# Fitting an antibody to an ArsR-type helix-turn-helix protein

How can antibody loops grip a surface that mixes acidic side chains, cysteines, exposed backbone and scattered hydrophobic groups? Burying a polar group costs it its water, so the binder must offer hydrogen bonds as well as a close fit. The target posing this problem is an HTH arsR-type domain-containing protein. All structures and binding changes here are computational predictions, not observations.

Target sequence: MNYESYAVKLKTITDPKRMKIIDLLSCGEMCACDILVHFDFTQPTLSHHMKILENAGFVEVMKKGKWHHYSLNQDELKVFMTEFNQLFFNSDNCICQKNNV

Starting antibody Fv: VH: QVQLQESGGGLVNLGGSMTLSCVASGFTFDYFLMSWVRQTPEKTLELVAAINSYGTGTYYPDTLKGRVTISRDNAKKTLYLQMSSLNFEDTALYYCARHMDGIMVLEYWGQGTTVTVSS VL: DIELTQSPPSLPVSLGDQVSISCRSSQSLSDDEGDSFLHWYLQKPGQSPKLVIYKADDRESGVPDRFSGSGSGTDFTLKISRVAAEDLGLYFCSQSYTVNITFGSGTKLEIK

Here is the predicted structure of the unmutated complex.
Amino acid sequence: MNYESYAVKLKTITDPKRMKIIDLLSCGEMCACDILVHFDFTQPTLSHHMKILENAGFVEVMKKGKWHHYSLNQDELKVFMTEFNQLFFNSDNCICQKNNV
Amino acid sequence: QVQLQESGGGLVNLGGSMTLSCVASGFTFDYFLMSWVRQTPEKTLELVAAINSYGTGTYYPDTLKGRVTISRDNAKKTLYLQMSSLNFEDTALYYCARHMDGIMVLEYWGQGTTVTVSS
Amino acid sequence: DIELTQSPPSLPVSLGDQVSISCRSSQSLSDDEGDSFLHWYLQKPGQSPKLVIYKADDRESGVPDRFSGSGSGTDFTLKISRVAAEDLGLYFCSQSYTVNITFGSGTKLEIK
């Protein structure tokens, strides 16, 4: 586990607005306008949050027609949740294991 | 061809309630954000409500919150506006409008249905 | 709310004139990528509004190239290079910088 990169991912989801965006996207793929209706902020503010989520690996962007649509990156979410579990619970990869397998 | 047909307007008493409907055709209704926009007798345009393509997110201007509800039935390709506690300032021509794909731009407008609030 | 101030409120013209309509916003409508969330509508007499220009300078499909939009930040302009009879009516600017869409008060383009 790279602790620095993982901490960046954790910090990404501590923002309540980005948590809500992730929760909305768990319902399915959305355009920026579908998401924006749930918030009292500007188009650039939404674009900023979506870029942060994409760069952290939580969100995929796909082009439909002229405009981008967003969905959760399920493969990256699985990795993220596995690493979170390894921090708190006994696993084969824990830092203290003799063989570290 | 995109078509939006509003109905349900008419004369209503002060303090009354009514529901407007908008039937859509010529496009995939459940892909698009929809809005109600009204035009006052002075020709001023005002957003009344917006609803996302899923029907899960809605927006109302602060002056209308609590007395209007936008909803959609994607199976019937129909948009609704419920209004209550009507006052004289609600007298207007009410348009159903479809946004452009992926951005809040009112691309297509219906013909409108008139609401007149009287005492 | 984002206020839009249109000028002039009335614009008498002769057919063939070049005209400009101004829209000023109470705050910037532009993002860092150069997109501006300011749109122009025309309402011909007895008709619904129709989209003419979106994102300050993009023409809607079917709109003649004599229509052009310009501006950024807080100041926007709609130009018609040679006014035709079908261009007469009430012009509105509108913003969707936030979900609370607002409109200008309108500019009536009419024959002298």
């Amino acid at each position: 586990m790279n602790y620095e990169s993982y901490a960046v991912k954790l910090k990404t989801i501590t923002d309540p607005k980005r948590m809500k965006i992730i929760d909305l996207l768990s319902c399915g793929e959305m355009c920026a306008c579908d998401i924006l209706v749930h918030f009292d902020f500007t188009q650039p503010t939404l674009s900023h949050h979506m870029k942060i989520l994409e760069n952290a690996g939580f969100v995929e962007v796909m082009k439909k027609g002229k405009w981008h649509h967003y969905s959760l990156n399920q493969d990256e979410l699985k990795v993220f949740m596995t690493e979170f579990n390894q921090l708190f619970f006994n696993s084969d990869n824990c830092i203290c294991q003799k063989n570290n397998v | 061809q995109v078509q939006l047909q509003e109905s349900g307007g008419g004369l209503v008493n002060l303090g009354g309630s009514m529901t407007l409907s908008c039937v859509a055709s010529g496009f995939t209704f459940d892909y698009f954000l929809m809005s109600w926009v009204r035009q006052t007798p002075e020709k001023t345009l005002e957003l009344v409500a917006a609803i996302n393509s899923y029907g899960t997110g809605t927006y109302y201007p602060d002056t209308l919150k609590g007395r209007v509800t936008i909803s959609r039935d994607n199976a019937k390709k129909t948009l609704y506006l419920q209004m209550s506690s009507l006052n004289f300032e609600d007298t207007a021509l009410y348009y159903c409008a479809r946004h452009m794909d992926g951005i809040m731009v009112l691309e297509y407008w219906g013909q409108g249905t008139t609401v007149t609030v009287s005492s | 709310d984002i206020e839009l101030t249109q000028s002039p409120p009335s614009l008498p013209v002769s057919l063939g004139d070049q005209v400009s309509i101004s829209c000023r916003s109470s705050q910037s409508l532009s993002d860092d990528e150069g997109d501006s969330f300011l749109h122009w509508y025309l309402q011909k007499p007895g008709q619904s509004p129709k989209l003419v220009i979106y994102k300050a300078d993009d023409r809607e499909s079917g709109v003649p190239d004599r229509f052009s939009g310009s501006g950024s930040g807080t100041d926007f302009t709609l130009k018609i290079s040679r006014v035709a009879a079908e261009d007469l009516g009430l012009y509105f600017c509108s913003q969707s910088y936030t979900v609370n869409i607002t409109f200008g008060s309108g500019t009536k383009l009419e024959i002298k």

Numbering is sequential along each chain. Antibody residues are marked heavy or light, and all others belong to the target. Each mutant is built on the running best and compared with it.

## Heavy N52D and G102D

Does the heavy N52D, G102D mutant hold the target more tightly? Seemingly not; its predicted grip stays similar, and the starting design remains the running best.

In CDR-H2, heavy D52 keeps the hydrogen bond to H38 but loses the one to the D34 backbone, along with packing on V37. In CDR-H3, heavy D102 packs on W67 and bonds to the H68 backbone, which glycine did not. Gains and losses may cancel.

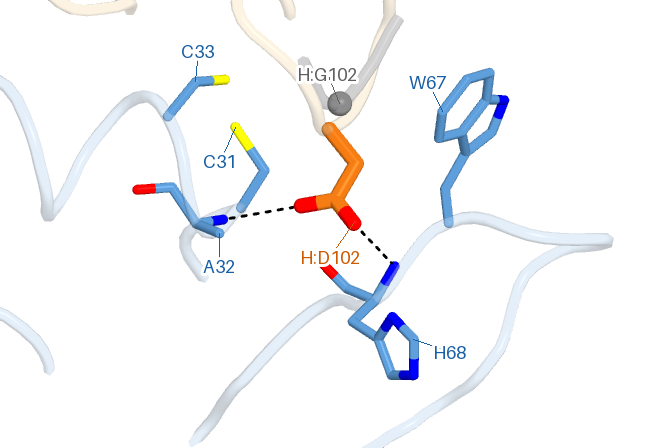
Heavy G102D near target C33, W67 and H68, with the old side chain gray, the new one orange and target residues blue. In every panel, a dashed line is a polar contact in that particular model; a bond that most other predictions lack is treated as absent in the text.

## Heavy L33E, N52Y and D101A

With heavy L33E, N52Y and D101A, would you expect a stronger or weaker binder? Far weaker, by prediction, so the mutant is dropped.

No reliable pose emerges. Heavy L33 in CDR-H1 lay against C33 and D34, where glutamate could be repelled, and tyrosine may crowd the space where heavy N52 bonded. Heavy D101 bonded to W67 through its backbone, which alanine retains.

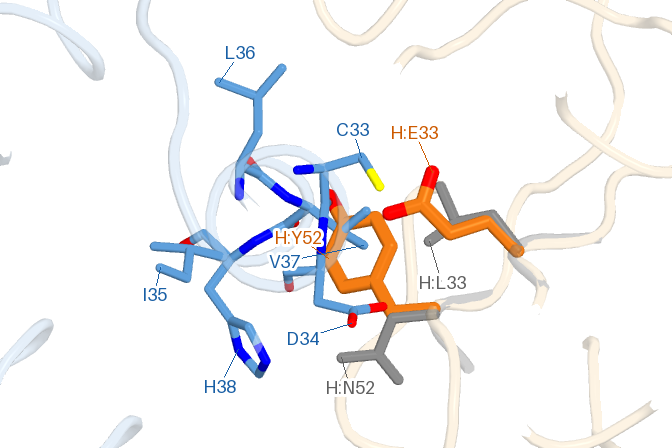
Heavy N52Y and L33E, laid onto the earlier pose, near target C33, D34, V37 and H38.

## Heavy Y54T and light F37Y

Is the heavy Y54T, light F37Y mutant going to bind worse? Yes, worse in the model, and it is set aside.

Heavy Y54 in CDR-H2 bonded to the E29 backbone and packed on M30, while light F37 in CDR-L1 rested on Q43. The new pose is uncertain, but threonine may be too short, or the added hydroxyl poorly accommodated.

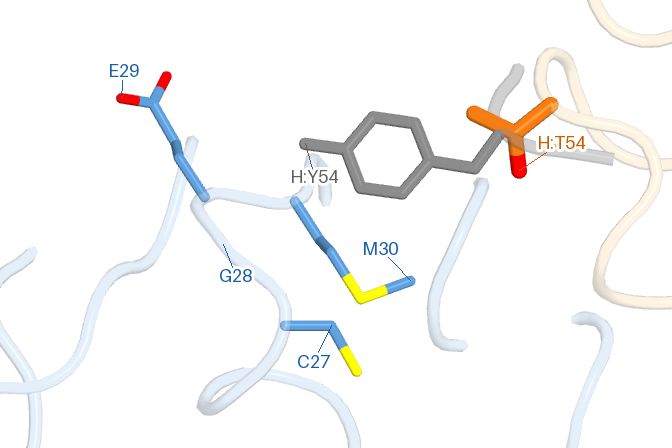
Heavy Y54T beside target C27, G28, E29 and M30.

## Heavy I103L and light F37L

Is heavy I103L with light F37L better, worse or a tie? Predicted worse, so neither substitution stays.

Heavy I103 in CDR-H3 packed on W67, and light F37 on Q43. Leucine preserves hydrophobicity while changing shape, which may spoil either fit, though there is no dependable pose to check.

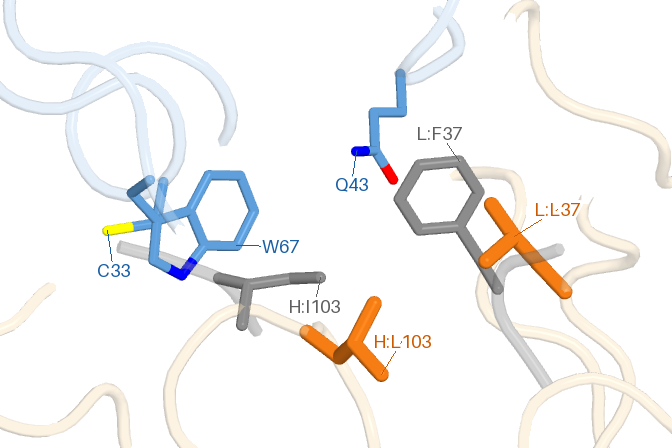
Heavy I103L and light F37L with target C33, Q43 and W67.

## Light F37L and V99L

Would you rate light F37L plus V99L positive, negative or null for affinity? Strongly negative, the model suggests, and the pair is discarded.

Light V99 in CDR-L3 packed on target V37. Leucine may be too long there, compounding the loss of the ring against Q43, but the pose is unresolved.

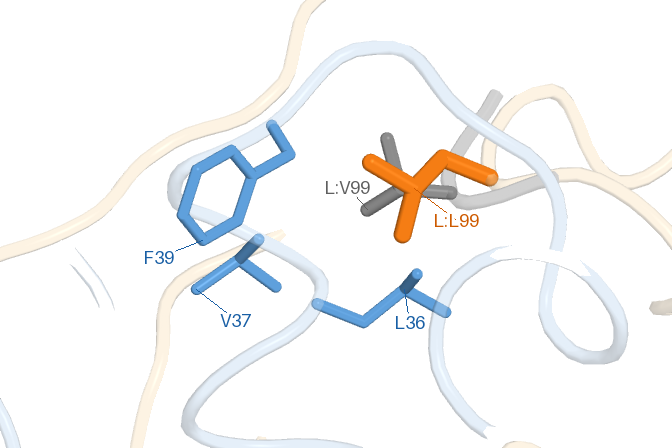
Light V99L near target L36, V37 and F39.

## Heavy Y54A and G57S

Could you say whether heavy Y54A with G57S is likely to hurt the interaction? Yes, it is predicted to hurt badly, and the starting design stands.

Alanine removes the ring that met E29 and M30. Serine adds a polar group where heavy G57, also in CDR-H2, only grazed V37 and H38. With no trustworthy pose, either could be responsible.

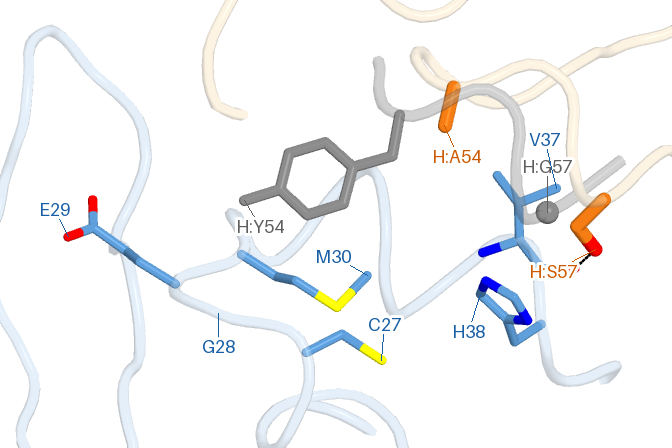
Heavy G57S and Y54A with target E29, M30, V37 and H38.

## Heavy T56N and I103Y, light V99A

Does the mutant with heavy T56N, heavy I103Y and light V99A hold on more tightly? Seemingly yes; it is predicted to bind better and becomes the running best.

Heavy N56 in CDR-H2 brushes C27 and M30 as well as H38, and heavy Y103 packs on W67 as isoleucine did. Light A99 eases off V37, while heavy M104 gains C33 and L36 and heavy L33 loses C33 and D34. The smaller alanine may let the loops resettle, but no substitution is isolated.

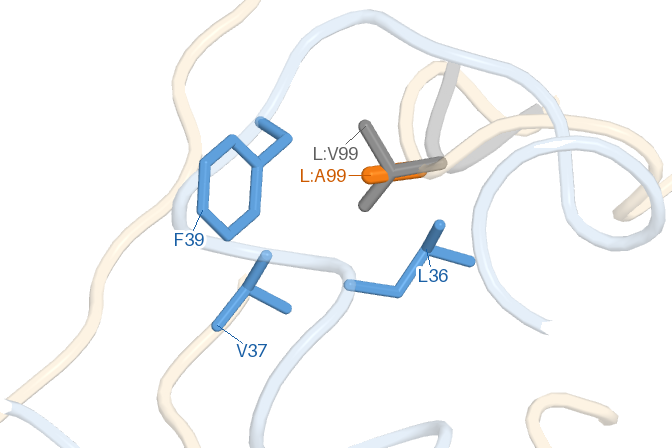
Light V99A near target L36, V37 and F39.

## Heavy G57A and Y103T

Would heavy G57A and Y103T give a stronger or weaker binder? Weaker, as computed, so the running best is unchanged.

Heavy A57 now packs on H38, and heavy T103 still touches W67. Heavy M104 trades L36 for V37, and heavy N52 loses V37. Threonine may cover the tryptophan less well than a larger hydrophobic group.

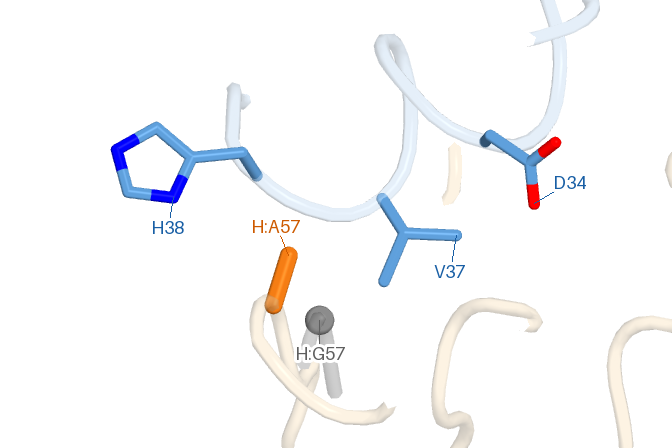
Heavy G57A near target D34, V37 and H38.

## Heavy N56D and G57A

Will the heavy N56D, G57A mutant bind worse? Yes, that is the prediction, and it is not kept.

Heavy D56 gains a hydrogen bond to H38, and heavy A57 packs on V37 and H38, so contacts alone do not explain the decline. Extra negative charge near the target's E29 and D34 may be costly.

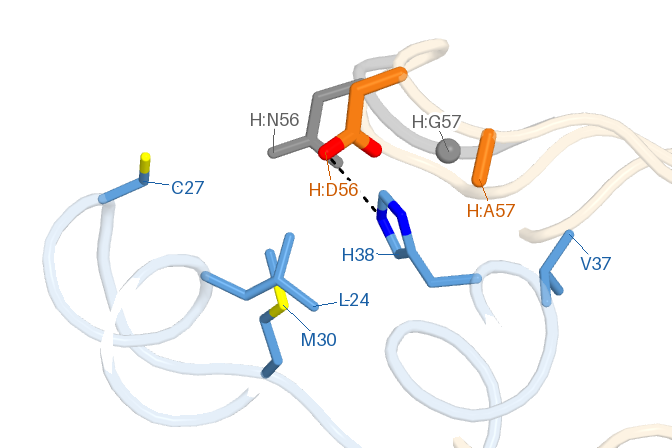
Heavy N56D and G57A with target C27, M30, V37 and H38.

## Heavy Y54E and Y103N

How would you tag heavy Y54E with Y103N: better, worse or tie? Far worse in the model, so both tyrosines stay.

No convincing pose is found. Glutamate would put an acid where the ring packed on E29 and M30, and asparagine would offer W67 little hydrophobic surface.

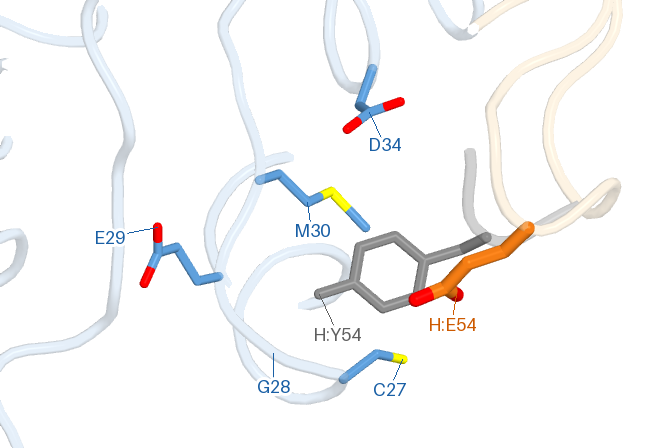
Heavy Y54E beside target E29, M30 and D34.

## Heavy S53N and light T98I

Is heavy S53N with light T98I positive, negative or null for affinity? Most likely null, by prediction, and neither is carried forward.

In CDR-H2, heavy N53 keeps its backbone bond to D34 and trades serine's side-chain bond for one to the E29 backbone. In CDR-L3, light I98 packs on T42 as threonine did, while light D31 loses P44. The exchange looks roughly even.

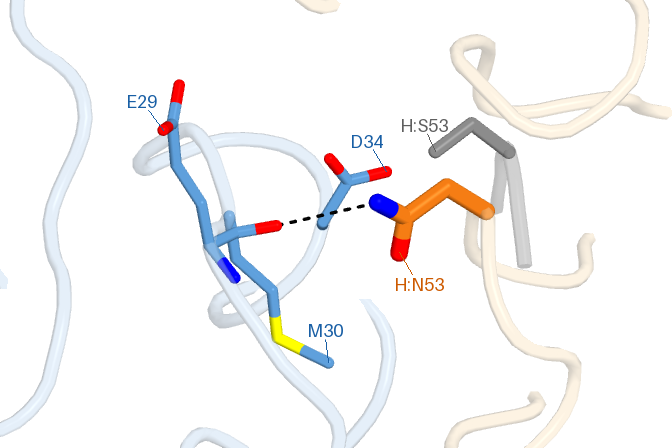
Heavy S53N with target E29, M30 and D34.

## Heavy S53N and N56L

Are heavy S53N and N56L together likely to hurt the interaction? Yes, the model expects so, and the mutant is dropped.

Heavy N53 again lacks serine's side-chain bond to D34, now without a replacement. Heavy L56 only skims H38, and heavy Y54 loses its bond to the E29 backbone. This loop seems to need its polar contacts.

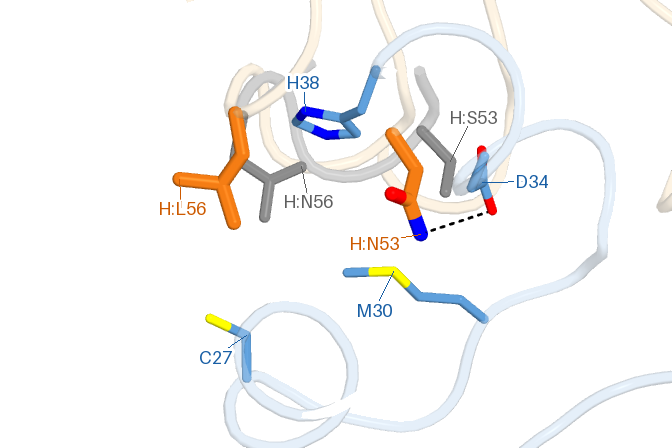
Heavy S53N and N56L with target C27, M30, D34 and H38.

## Heavy Y54D and G57S

Does the heavy Y54D, G57S mutant grip more tightly? Seemingly not; its predicted grip loosens greatly, and it is discarded.

The pose is unreliable. Aspartate removes the ring from M30 and could repel E29, although serine near V37 and H38 may share the blame.

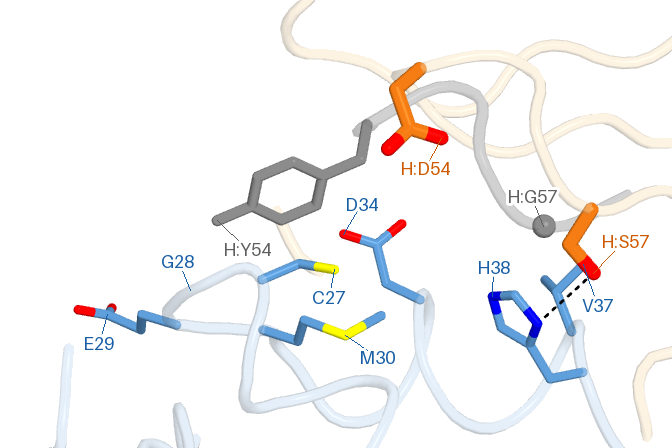
Heavy Y54D and G57S with target E29, M30, V37 and H38.

## Heavy S53G, Y54H and N56D

Would you call the heavy S53G, Y54H, N56D mutant stronger or weaker? Much weaker, as modelled, so the running best stands.

Glycine removes the hydroxyl that bonded to D34, histidine puts a smaller ring by M30, and aspartate adds charge near H38. Without a credible pose, their effects cannot be separated.

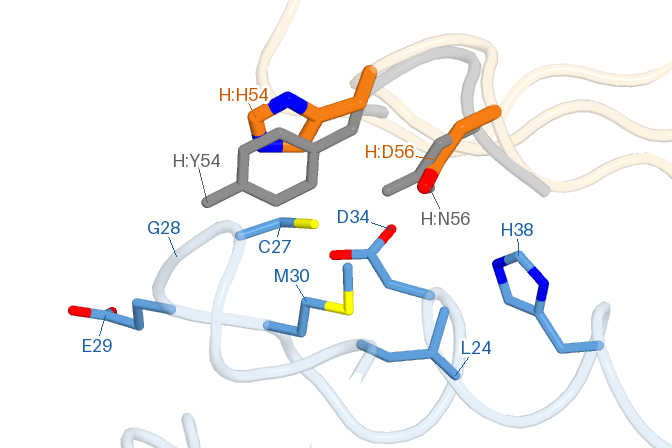
Heavy Y54H and N56D with target C27, E29, M30 and H38.

## Heavy Y54H and G57A

Is the heavy Y54H, G57A mutant going to bind worse? No, it is predicted to bind better, and becomes the running best.

Heavy H54 bonds to the backbone of C27 as well as E29, and packs on G28 and M30. Heavy A57 meets V37 and H38, while heavy N56 gains a bond to the L24 backbone. The compact polar ring may let CDR-H2 sit closer. Both substitutions also appear in losing mutants, so their partners seem to matter.

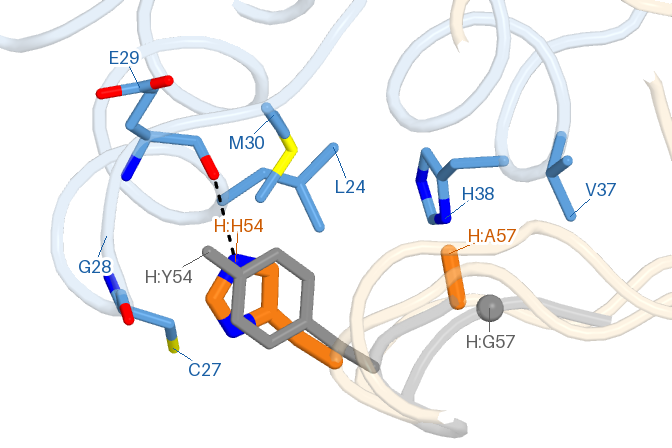
Heavy Y54H and G57A with target C27, E29, M30, V37 and H38.

## Heavy S53G and light F37Y

Is heavy S53G with light F37Y better, worse or a tie? Far worse by prediction, so neither is adopted.

No firm pose results. The serine hydroxyl that bonded to D34 is gone, and the ring against Q43 is more polar. Either change could be costly.

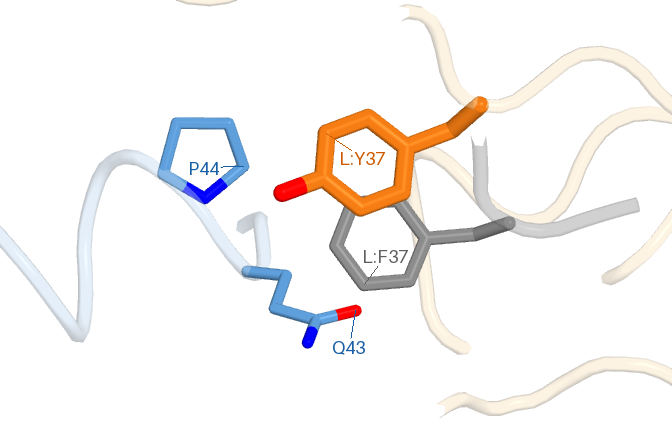
Light F37Y beside target Q43 and P44.

## Heavy Y103I and light N100Q

How does heavy Y103I with light N100Q rate for affinity: positive, negative or null? Positive, the model predicts, making it the running best.

The restored heavy I103 still packs on W67. In CDR-L3, light N100 had no steady contact, whereas the longer Q100 bonds to the F39 backbone and packs on D40. That reach plausibly helps, though packing around V37 also shifts and the substitutions are not tested separately.

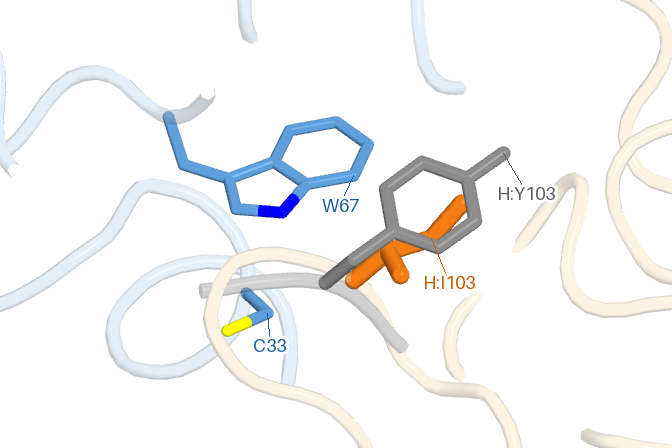
Heavy Y103I with target C33 and W67.

## What the target wants

The overall best design carries heavy Y54H, T56N and G57A with light V99A and N100Q. It is predicted to bind far better than the start, with moderate confidence in its interface.

Final sequences: VH: QVQLQESGGGLVNLGGSMTLSCVASGFTFDYFLMSWVRQTPEKTLELVAAINSHGNATYYPDTLKGRVTISRDNAKKTLYLQMSSLNFEDTALYYCARHMDGIMVLEYWGQGTTVTVSS VL: DIELTQSPPSLPVSLGDQVSISCRSSQSLSDDEGDSFLHWYLQKPGQSPKLVIYKADDRESGVPDRFSGSGSGTDFTLKISRVAAEDLGLYFCSQSYTAQITFGSGTKLEIK

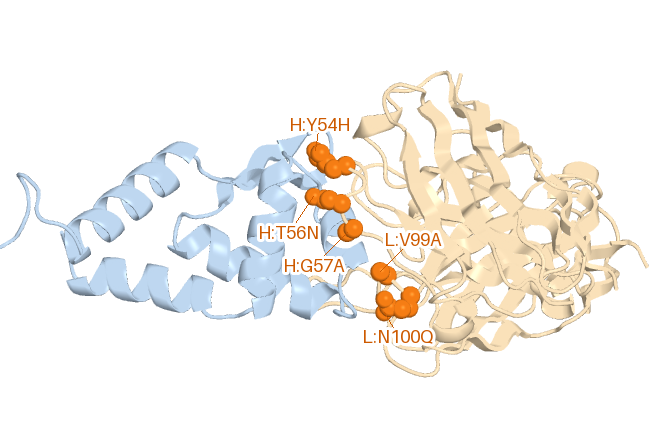
The final complex, with the target pale blue, the binder pale orange and side chains that differ from the start as orange spheres.

The predictions favor uncharged hydrogen bonding from CDR-H2: heavy N52 and S53 to D34, H54 to the C27 backbone, and N56 to the L24 backbone. They favor small alanines at heavy 57 and light 99 on target V37, isoleucine or tyrosine at heavy 103 on W67, and glutamine at light 100 to reach F39. Light F37 and Y97 hold the region around Q43.

They disfavor acids at heavy 54 and 56, losing the ring at heavy 54, glycine at heavy 53, serine at heavy 57, small polar residues at heavy 103, and leucine at light 99 or in place of light F37. Tyrosine at light 37 also fares poorly. Because every substitution comes with others, these preferences remain inferences from combinations.